# Mutating a minibinder against a Fistulifera solaris NYN domain protein

The target is an NYN domain-containing protein from Fistulifera solaris, possibly just one domain of it: MRCPMALLLEMALALQRERTTWYIDGHNLLGHKGTPRSVEALIQALEPIQGVEKIALILDSKLETDPLIQIQPCDNNVVLETVTLSRDISADDYIRQQIHEALPHTRIQVVTADRDLRRQVLQTKPVVRGVVNPVTFWRRYLPRLCGYKKPKQ

The starting binder has 93 residues: GPMSREEARRLMAILEERFATPPVKARLRAALAAGEDDLFLAFVVQDIQREILGDEDFDRLQAYYQRSPRGRAAAALMERNPGAVRETIERVA

Backbone model:
Amino acid sequence: MRCPMALLLEMALALQRERTTWYIDGHNLLGHKGTPRSVEALIQALEPIQGVEKIALILDSKLETDPLIQIQPCDNNVVLETVTLSRDISADDYIRQQIHEALPHTRIQVVTADRDLRRQVLQTKPVVRGVVNPVTFWRRYLPRLCGYKKPKQ
Amino acid sequence: GPMSREEARRLMAILEERFATPPVKARLRAALAAGEDDLFLAFVVQDIQREILGDEDFDRLQAYYQRSPRGRAAAALMERNPGAVRETIERVA
Repeated sequence: MRCPMALLLEMALALQRERTTWYIDGHNLLGHKGTPRSVEALIQALEPIQGVEKIALILDSKLETDPLIQIQPCDNNVVLETVTLSRDISADDYIRQQIHEALPHTRIQVVTADRDLRRQVLQTKPVVRGVVNPVTFWRRYLPRLCGYKKPKQ
Repeated sequence: GPMSREEARRLMAILEERFATPPVKARLRAALAAGEDDLFLAFVVQDIQREILGDEDFDRLQAYYQRSPRGRAAAALMERNPGAVRETIERVA
């Protein structure tokens, strides 16, 4: 039987937050107390995040024009991008497609309060590691992700 | 160069000794009491490991375990058993 302390230490060592990809349903996050009230404020709050593979902030567009998916990297942080979706593509559909296409070693975290999306994501491939409530993300994960000390190459 | 098995064992022994101390156990209990989920609890453990070893030694040890059978087994355990981190902290803290 393995010592419980050794097991705890090994589980934490196995977690590599630098290989973590976060998909954030942007409008779902904006609807909660204590979170930013605008997309601009949300982007500013995410800018200090370091030590992750990618943060994709998923936003809706009212435009019906092509392209259907518009990805814009953030100038101030190379891991942060906004993903603007046309009305033909839901945030749920985009996120599920990204999970389907993900490489086996990718650790995916989804930030949403949508119960249907949570259920669907957790039933999908083992590359998804968790679904995080927006309030929990904002209050507990964000400070640790912003306080993560570089360096990585 | 890559961390040797002997060096990895030495660093793990340091971590085991330090995690048995009252201040560290108190930090783990506080995270449990706050109702933190498994991923956040793992982050707390990682933060403490990094504080004890320093960034360079932590990164080297993590890389050693990432490529090892024990590390892969630990990762699989967390994936298959939601709450494994919480349950293990409850046993040691």

The site centres on a largely hydrophobic target helix, running from P4 to A14, and the adjoining L15. Nearby lie a second target helix bearing R140, Y141 and R144, and further arginines at 17, 19, 107 and 129.

All structures here, and all verdicts on whether binding rises, falls or holds, come from computation rather than measurement. Each design mutates the template, the leading binder at that point, and is compared with it. Mutations are always in the binder, and target residues are identified as such.

## A42I and D47Y

What happens when two helix 3 residues grow bulkier? Binder A42 grazes target A12 and L15, while D47 forms salt bridges with target R17 and R144.

Predicted binding is reduced. I42 fills in against target A12 and L15, but Y47 finds no lasting partner, and binder L39 and F43 lose touch with target L15. Lost charge pairing and crowding could both contribute.

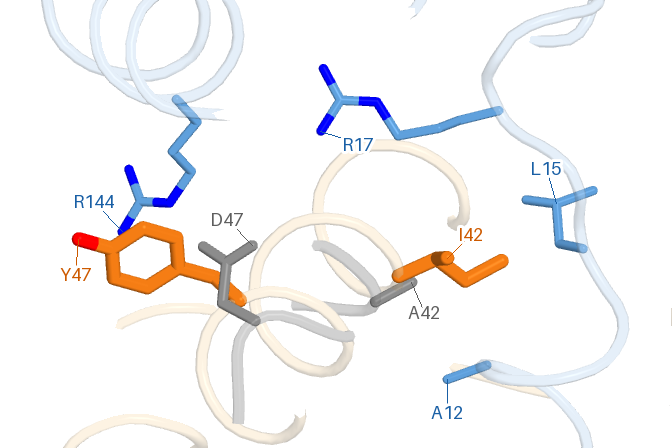
D47Y and A42I with target A12, L15, R17 and R144; in close-ups, old side chains are gray, new ones orange and target residues blue. Throughout, dashed lines are the polar contacts of just the one model drawn; the discussion ignores those that don't recur across predictions.

## D47F

Can an aromatic ring replace the aspartate that pairs with target R17 and R144?

The design underperforms in silico. F47 makes no stable contact, and binder D37 loses its hydrogen bond to target Y141, although binder M78 gains target L15. This lone mutation suggests that the negative charge matters beside these arginines.

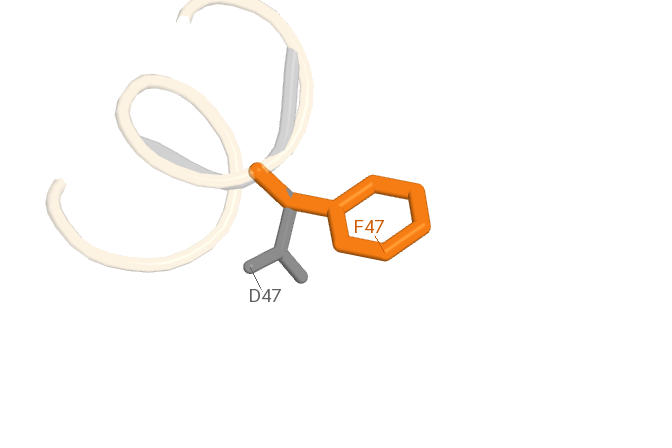
D47F, with the old binder overlaid on the new pose and no target residue near enough to draw.

## F40L and L77M

How does the interface respond to swapping hydrophobic side chains? Binder F40 lies against target R140, Y141 and R144, with a backbone hydrogen bond to Y141. Binder L77 touches target L7.

Predicted binding is essentially unchanged, so the template stays. L40 keeps only target R140 and Y141, and M77 merely brushes target M11. Position 40 apparently does not require a ring.

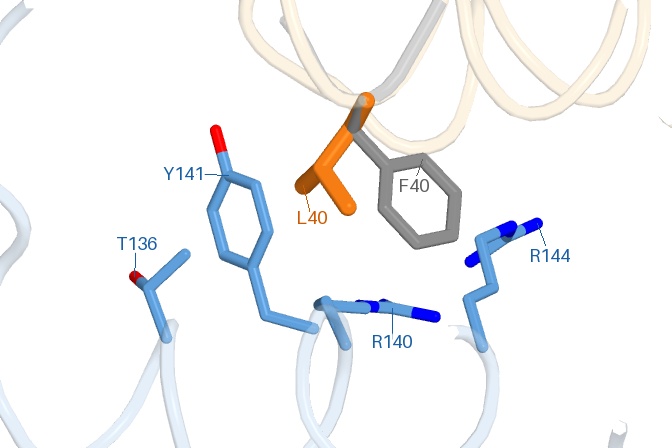
F40L with target T136, R140, Y141 and R144.

## F19L and D47K

What follows from a smaller hydrophobe and a charge reversal? Binder F19 covers target M5 and L9, and D47 pairs with target R17 and R144.

This design scores below the template. L19 preserves the phenylalanine's contacts, but K47 has none, and binder D37 and F40 lose their links to target Y141 and R144, respectively. A positive charge facing arginines is the likelier cause.

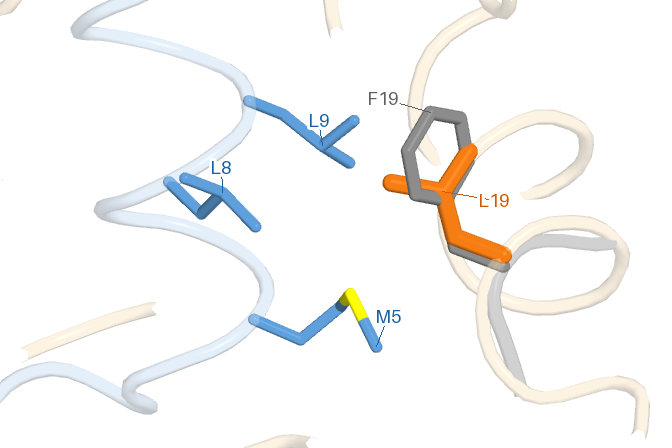
F19L with target M5, L8 and L9, the old binder overlaid on the new pose.

## A42G

Does it matter if binder A42, only lightly touching target A12 and L15, loses its methyl group?

Predicted binding drops. G42 makes the same faint contacts, so these offer no explanation. Glycine's flexibility may destabilize helix 3.

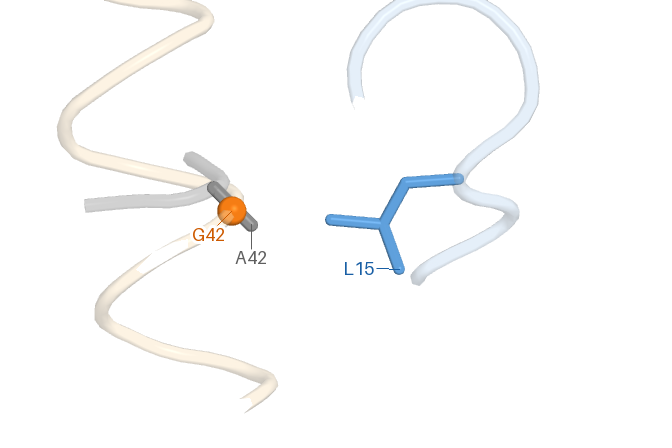
A42G beside target L15.

## F43D and Q46E

How do two acids fare in the middle of helix 3? Binder F43 nestles among target L15, R17, Y141, R144 and L145. Binder Q46 rests on target A12 and L15, hydrogen bonding to their backbones and to target R17.

The design falls far below the template in silico. No reliable bound arrangement emerges, so new contacts cannot be described. Removing a large ring and burying charges beside nonpolar residues may outweigh any attraction to the arginines.

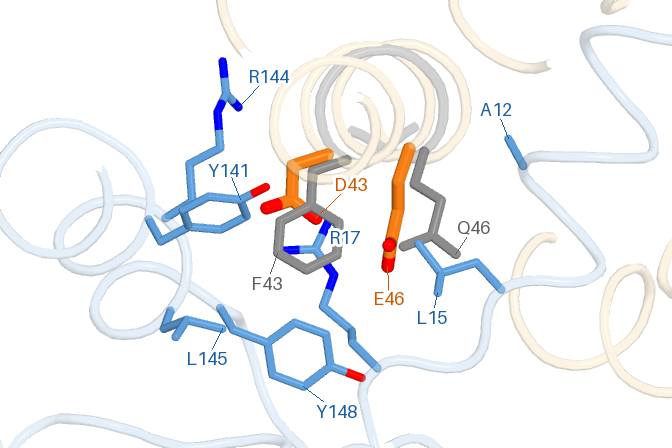
Q46E and F43D laid onto the earlier design's pose, with target A12, L15, R17, Y141, R144, L145 and Y148.

## F58T and A84R

What if one side chain shrinks while another lengthens? Binder F58 touches target L13, and A84 just reaches target M11.

The design scores about level with the template and is set aside. T58 leaves the interface, while R84 lies along target M11. Binder M78 gains target L15 as F43 loses it. These changes may cancel, or each may matter little.

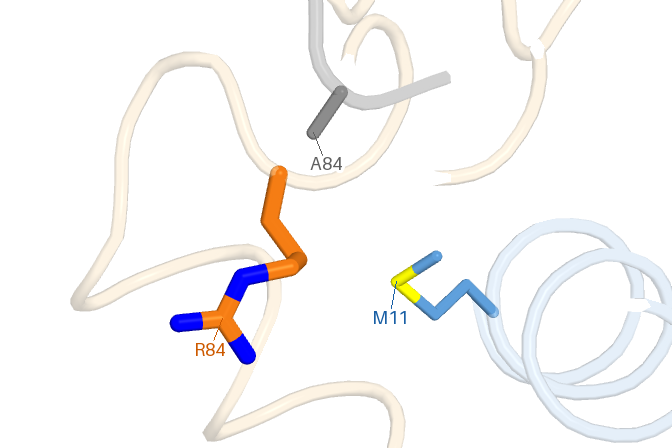
A84R beside target M11.

## F58Y and E79A

What comes of adding a hydroxyl and removing an acid? Binder F58 contacts target L13, and E79 skims target P126 and R129.

Predicted binding is reduced. Y58 still meets target L13, and A79 remains marginally near target R129. The contacts reveal little, though the hydroxyl may fit poorly or the acid may have supplied longer-range attraction.

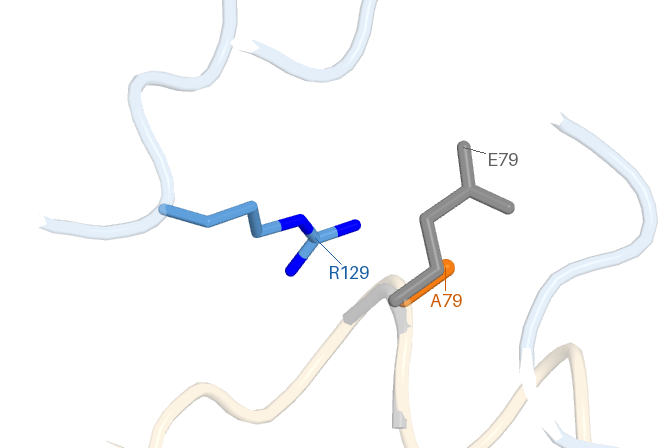
E79A with target R129, the old binder overlaid on the new pose.

## D47L and D55S

What is the effect of neutralizing two aspartates? Binder D47 bridges target R17 and R144, whereas D55 has no regular target partner.

The template outperforms this design in silico. Neither new residue holds a contact, and binder L39 and F40 slip away from target Q109 and R140, respectively. Losing the salt bridges again seems the most plausible reason.

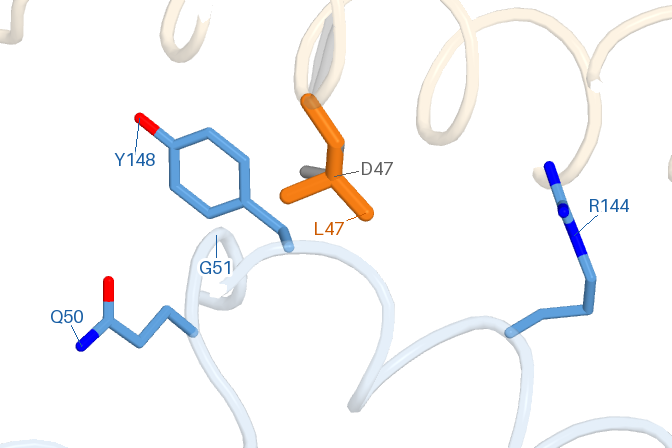
D47L with target Q50, G51, R144 and Y148, the old binder overlaid on the new pose.

## L28F and D47K

How does a larger residue in helix 2 combine with lysine at 47? Binder L28 hardly reaches target L8, and D47 pairs with target R17 and R144.

Predicted binding weakens. F28 settles against target L8 and binder E79 gains a salt bridge with target R129, but K47 is unpaired. The gains apparently cannot make up for the reversed charge.

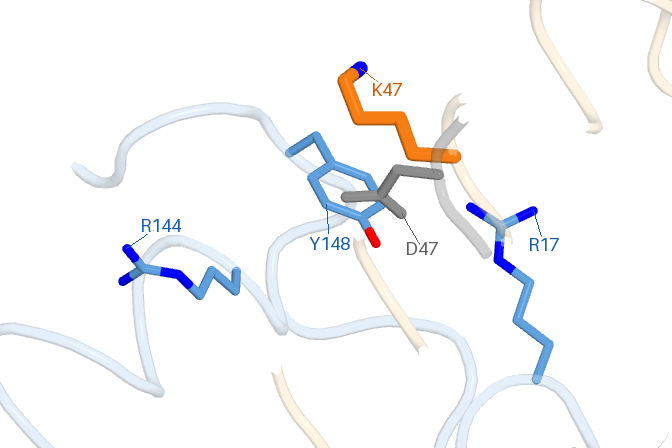
D47K with target R17, R144 and Y148.

## R50K and Q66F

What do a shorter base and a new ring do? Binder R50 grazes target Y148. Binder Q66 hydrogen bonds to the backbone of target L13 and leans on target Q16.

Predicted binding holds about steady, and the template is kept. K50 loses the faint contact, while F66 retains target Q16 without the hydrogen bond. That bond appears dispensable in this setting.

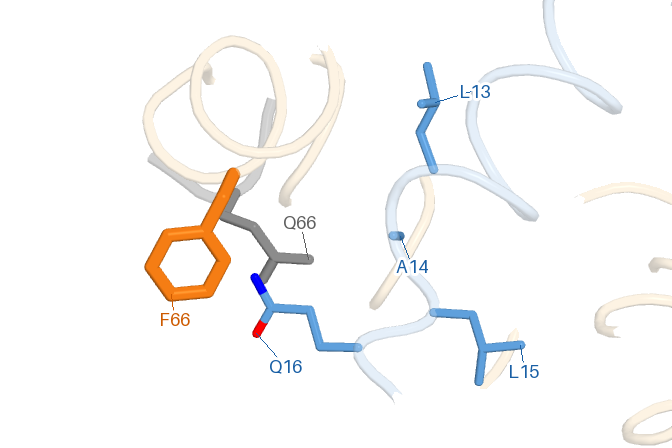
Q66F with target L13, A14, L15 and Q16.

## E36D and E79D

What if two acids each become one carbon shorter? Binder E36, in a loop, lies against target R140 and forms a salt bridge with it. Binder E79 skims target P126 and R129.

Predicted binding is improved, and this design becomes the template. D36 has no persistent contact here, but D79 gains a salt bridge with target R107 and a backbone hydrogen bond with target R129. The shorter acid probably fits this basic patch better, though neither mutation is tested alone.

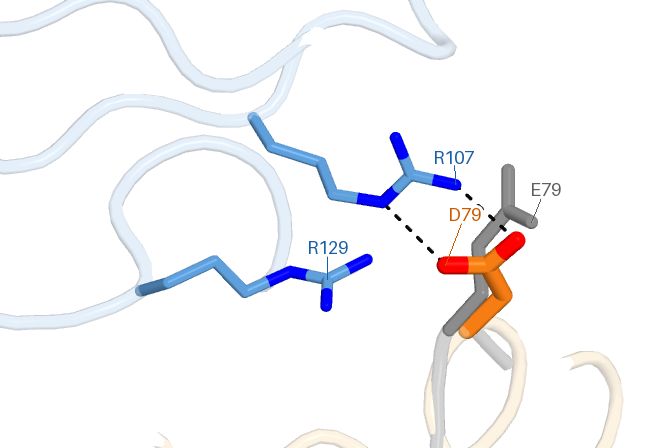
E79D with target R107 and R129, the old binder overlaid on the new pose.

## Q46L

How does a nonpolar residue do at 46? In the current template, binder Q46 rests on target A12 and hydrogen bonds to its backbone.

The design outperforms the template in silico and replaces it. L46 stays against target A12 without the hydrogen bond, and binder D79 adds a salt bridge with target R19. Binder M12 and R50 lose target L13 and Y148, respectively. Leucine may suit the nonpolar surroundings, or the benefit may come from the small rearrangement.

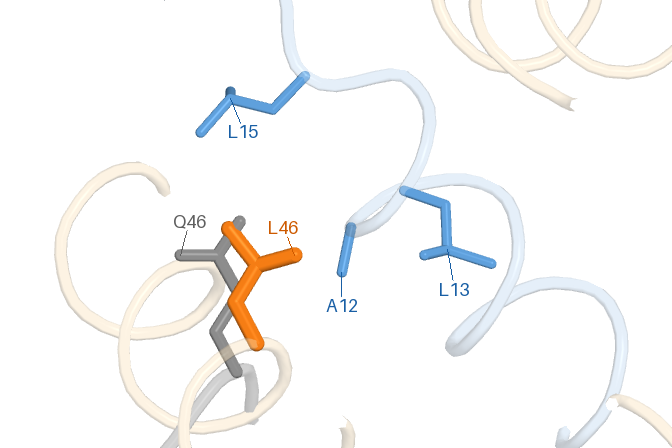
Q46L with target A12, L13 and L15.

## L46Q and R70H

What happens when glutamine returns alongside a new histidine? Binder L46 touches target A12. Binder R70 forms a salt bridge with target E10 but sits near the like-charged target R2.

The two designs score about equally, so L46 and R70 remain. Q46 recovers its hydrogen bond to the backbone of target A12, and H70 only brushes target E10. Relieved repulsion might offset the loss of leucine, or leucine's advantage may depend on context.

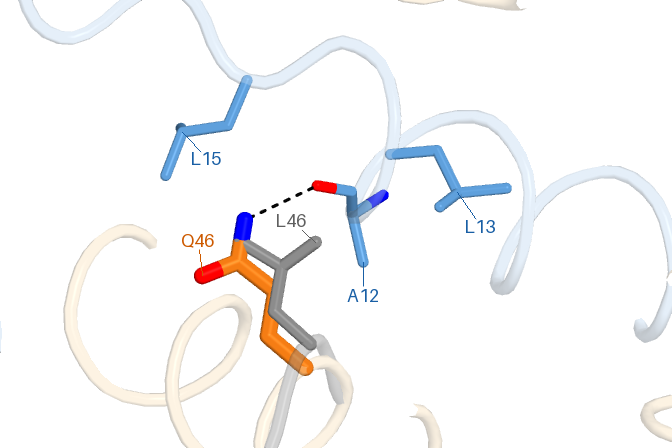
L46Q with target A12, L13 and L15.

## M12F and L15E

How does helix 1 take a ring and an acid? Binder M12 and L15 both press against target L9.

Predicted binding is reduced. F12 spreads across target A6, L9, E10 and L13, but E15 hardly meets target L9, and binder Q49 loses its hydrogen bond to that residue's backbone. A charge beside exposed leucine is probably unfavorable, though the ring could also disturb the fit.

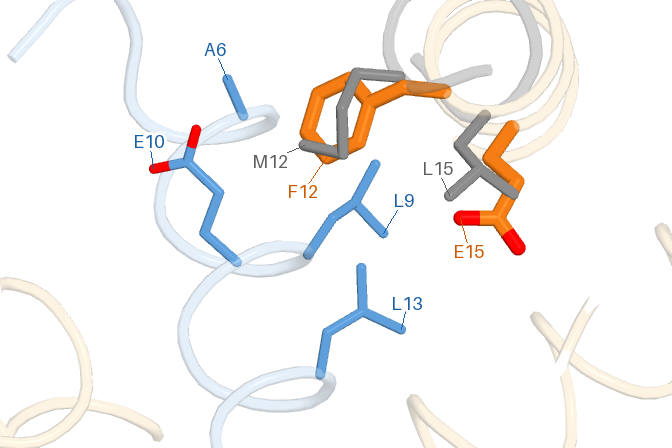
M12F and L15E with target A6, L9, E10 and L13.

## A42F and Q66L

What results from hydrophobic replacements at 42 and 66? Binder A42 now sits against target L15. Binder Q66 hydrogen bonds to the backbones of target L13 and L15 and touches target A14 and P151.

The design scores far below the template. F42 reaches target M11, A12 and L15, and L66 touches target A14 and Q16 without hydrogen bonding. Binder L39 loses target L15, and binder D79 loses its backbone bond with target R129. Since F66 was tolerated earlier, crowding at 42 is the stronger suspect.

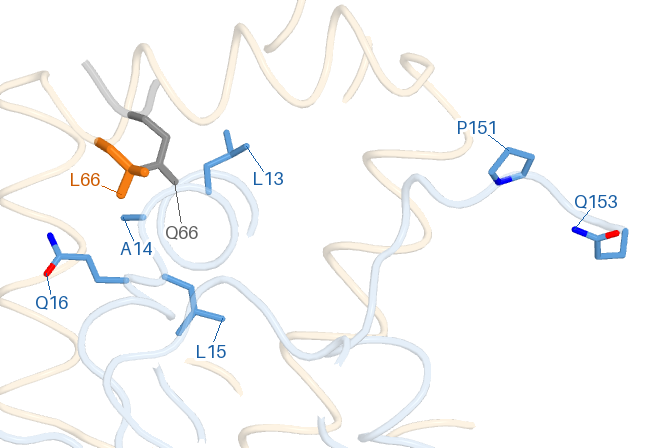
Q66L with target L13, A14, L15, Q16, P151 and Q153.

## F40M and R72E

What do a flexible hydrophobe and a surface charge reversal bring? Binder F40 lies against target R140, Y141 and R144, while R72 has no consistent target contact.

Predicted binding rises, making this the new template. M40 keeps the same partners, E72 stays out of contact, and binder M12 and L46 both gain target L13. Methionine may let the helices settle together, or the added negative charge may suit the arginine-rich site. The two effects cannot be separated.

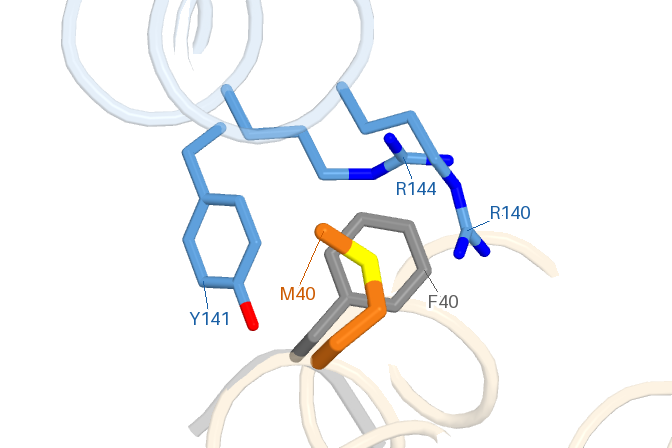
F40M with target R140, Y141 and R144.

## D36A and P82E

What if one loop loses an acid and another gains one? In this template, binder D36 forms a salt bridge with target R140, and P82 rests on target P126 and R129.

Predicted binding is greatly reduced. A36 loses contact, and E82 only grazes target V128 and R129. Binder M12, E16 and A42 also lose target L13, L9 and L15, respectively. Removing the salt bridge and a rigid proline may shift the whole binder.

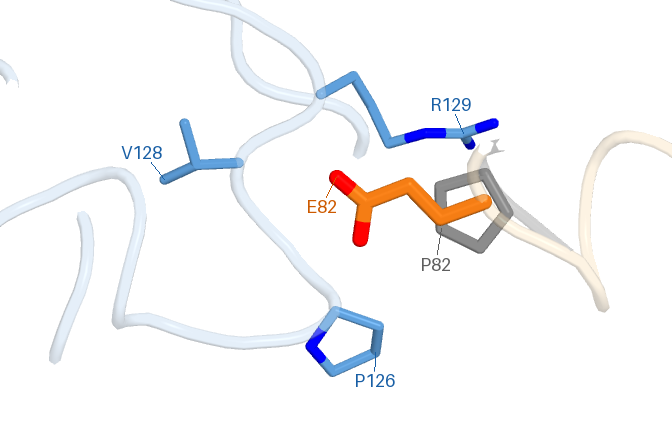
P82E with target P126, V128 and R129.

## The resulting binder

The best design overall carries E36D, F40M, Q46L, R72E and E79D. It scores far above the starting binder, and its predicted interface is confident.

Its sequence is: GPMSREEARRLMAILEERFATPPVKARLRAALAAGDDDLMLAFVVLDIQREILGDEDFDRLQAYYQRSPRGEAAAALMDRNPGAVRETIERVA

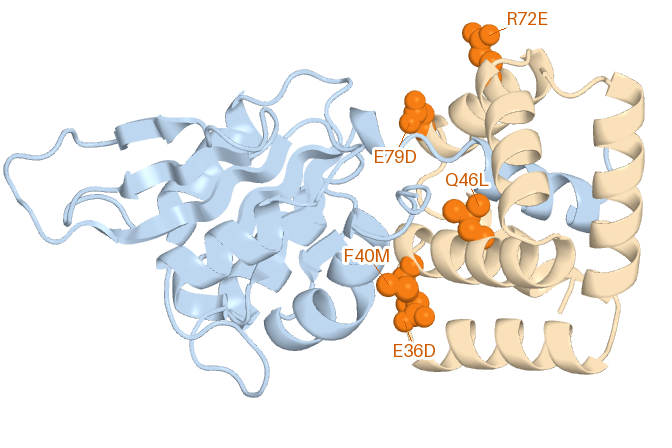
The final complex, with the target pale blue, the binder pale orange and side chains that differ from the start as orange spheres.

## What this target wants

The predictions favor a broad nonpolar cover for the helix at the start of the target. Binder M12, L15 and F19 surround target L9, and V45, L46 and L61 meet target L8, A12 and L13. Binder M78, V85, T88, I89 and V92 cover target P4, M5, L8 and M11, although these binder positions are never mutated here.

On helix 3, the models favor hydrophobic residues at binder positions 40 and 43, facing target R144 and its neighbors. Methionine, phenylalanine and leucine all appear workable at 40. Position 46 accepts leucine or glutamine, with some evidence for leucine. Alanine suits 42, where designs with glycine or larger residues score lower.

Around this core, the predictions favor acids facing the target's arginines. Binder D47, paired with target R144, has the most support, since every design replacing it underperforms. Binder D79 reaches target R19 and R107, and binder D36 pairs with target R140, though the evidence for both comes from double mutations.

The computed results argue against neutral or positive residues at 47, acids at 43 and 46 together, charge beside target L9, and losing D36 and P82 together. They also warn that extra contacts from a bulkier side chain need not improve predicted binding.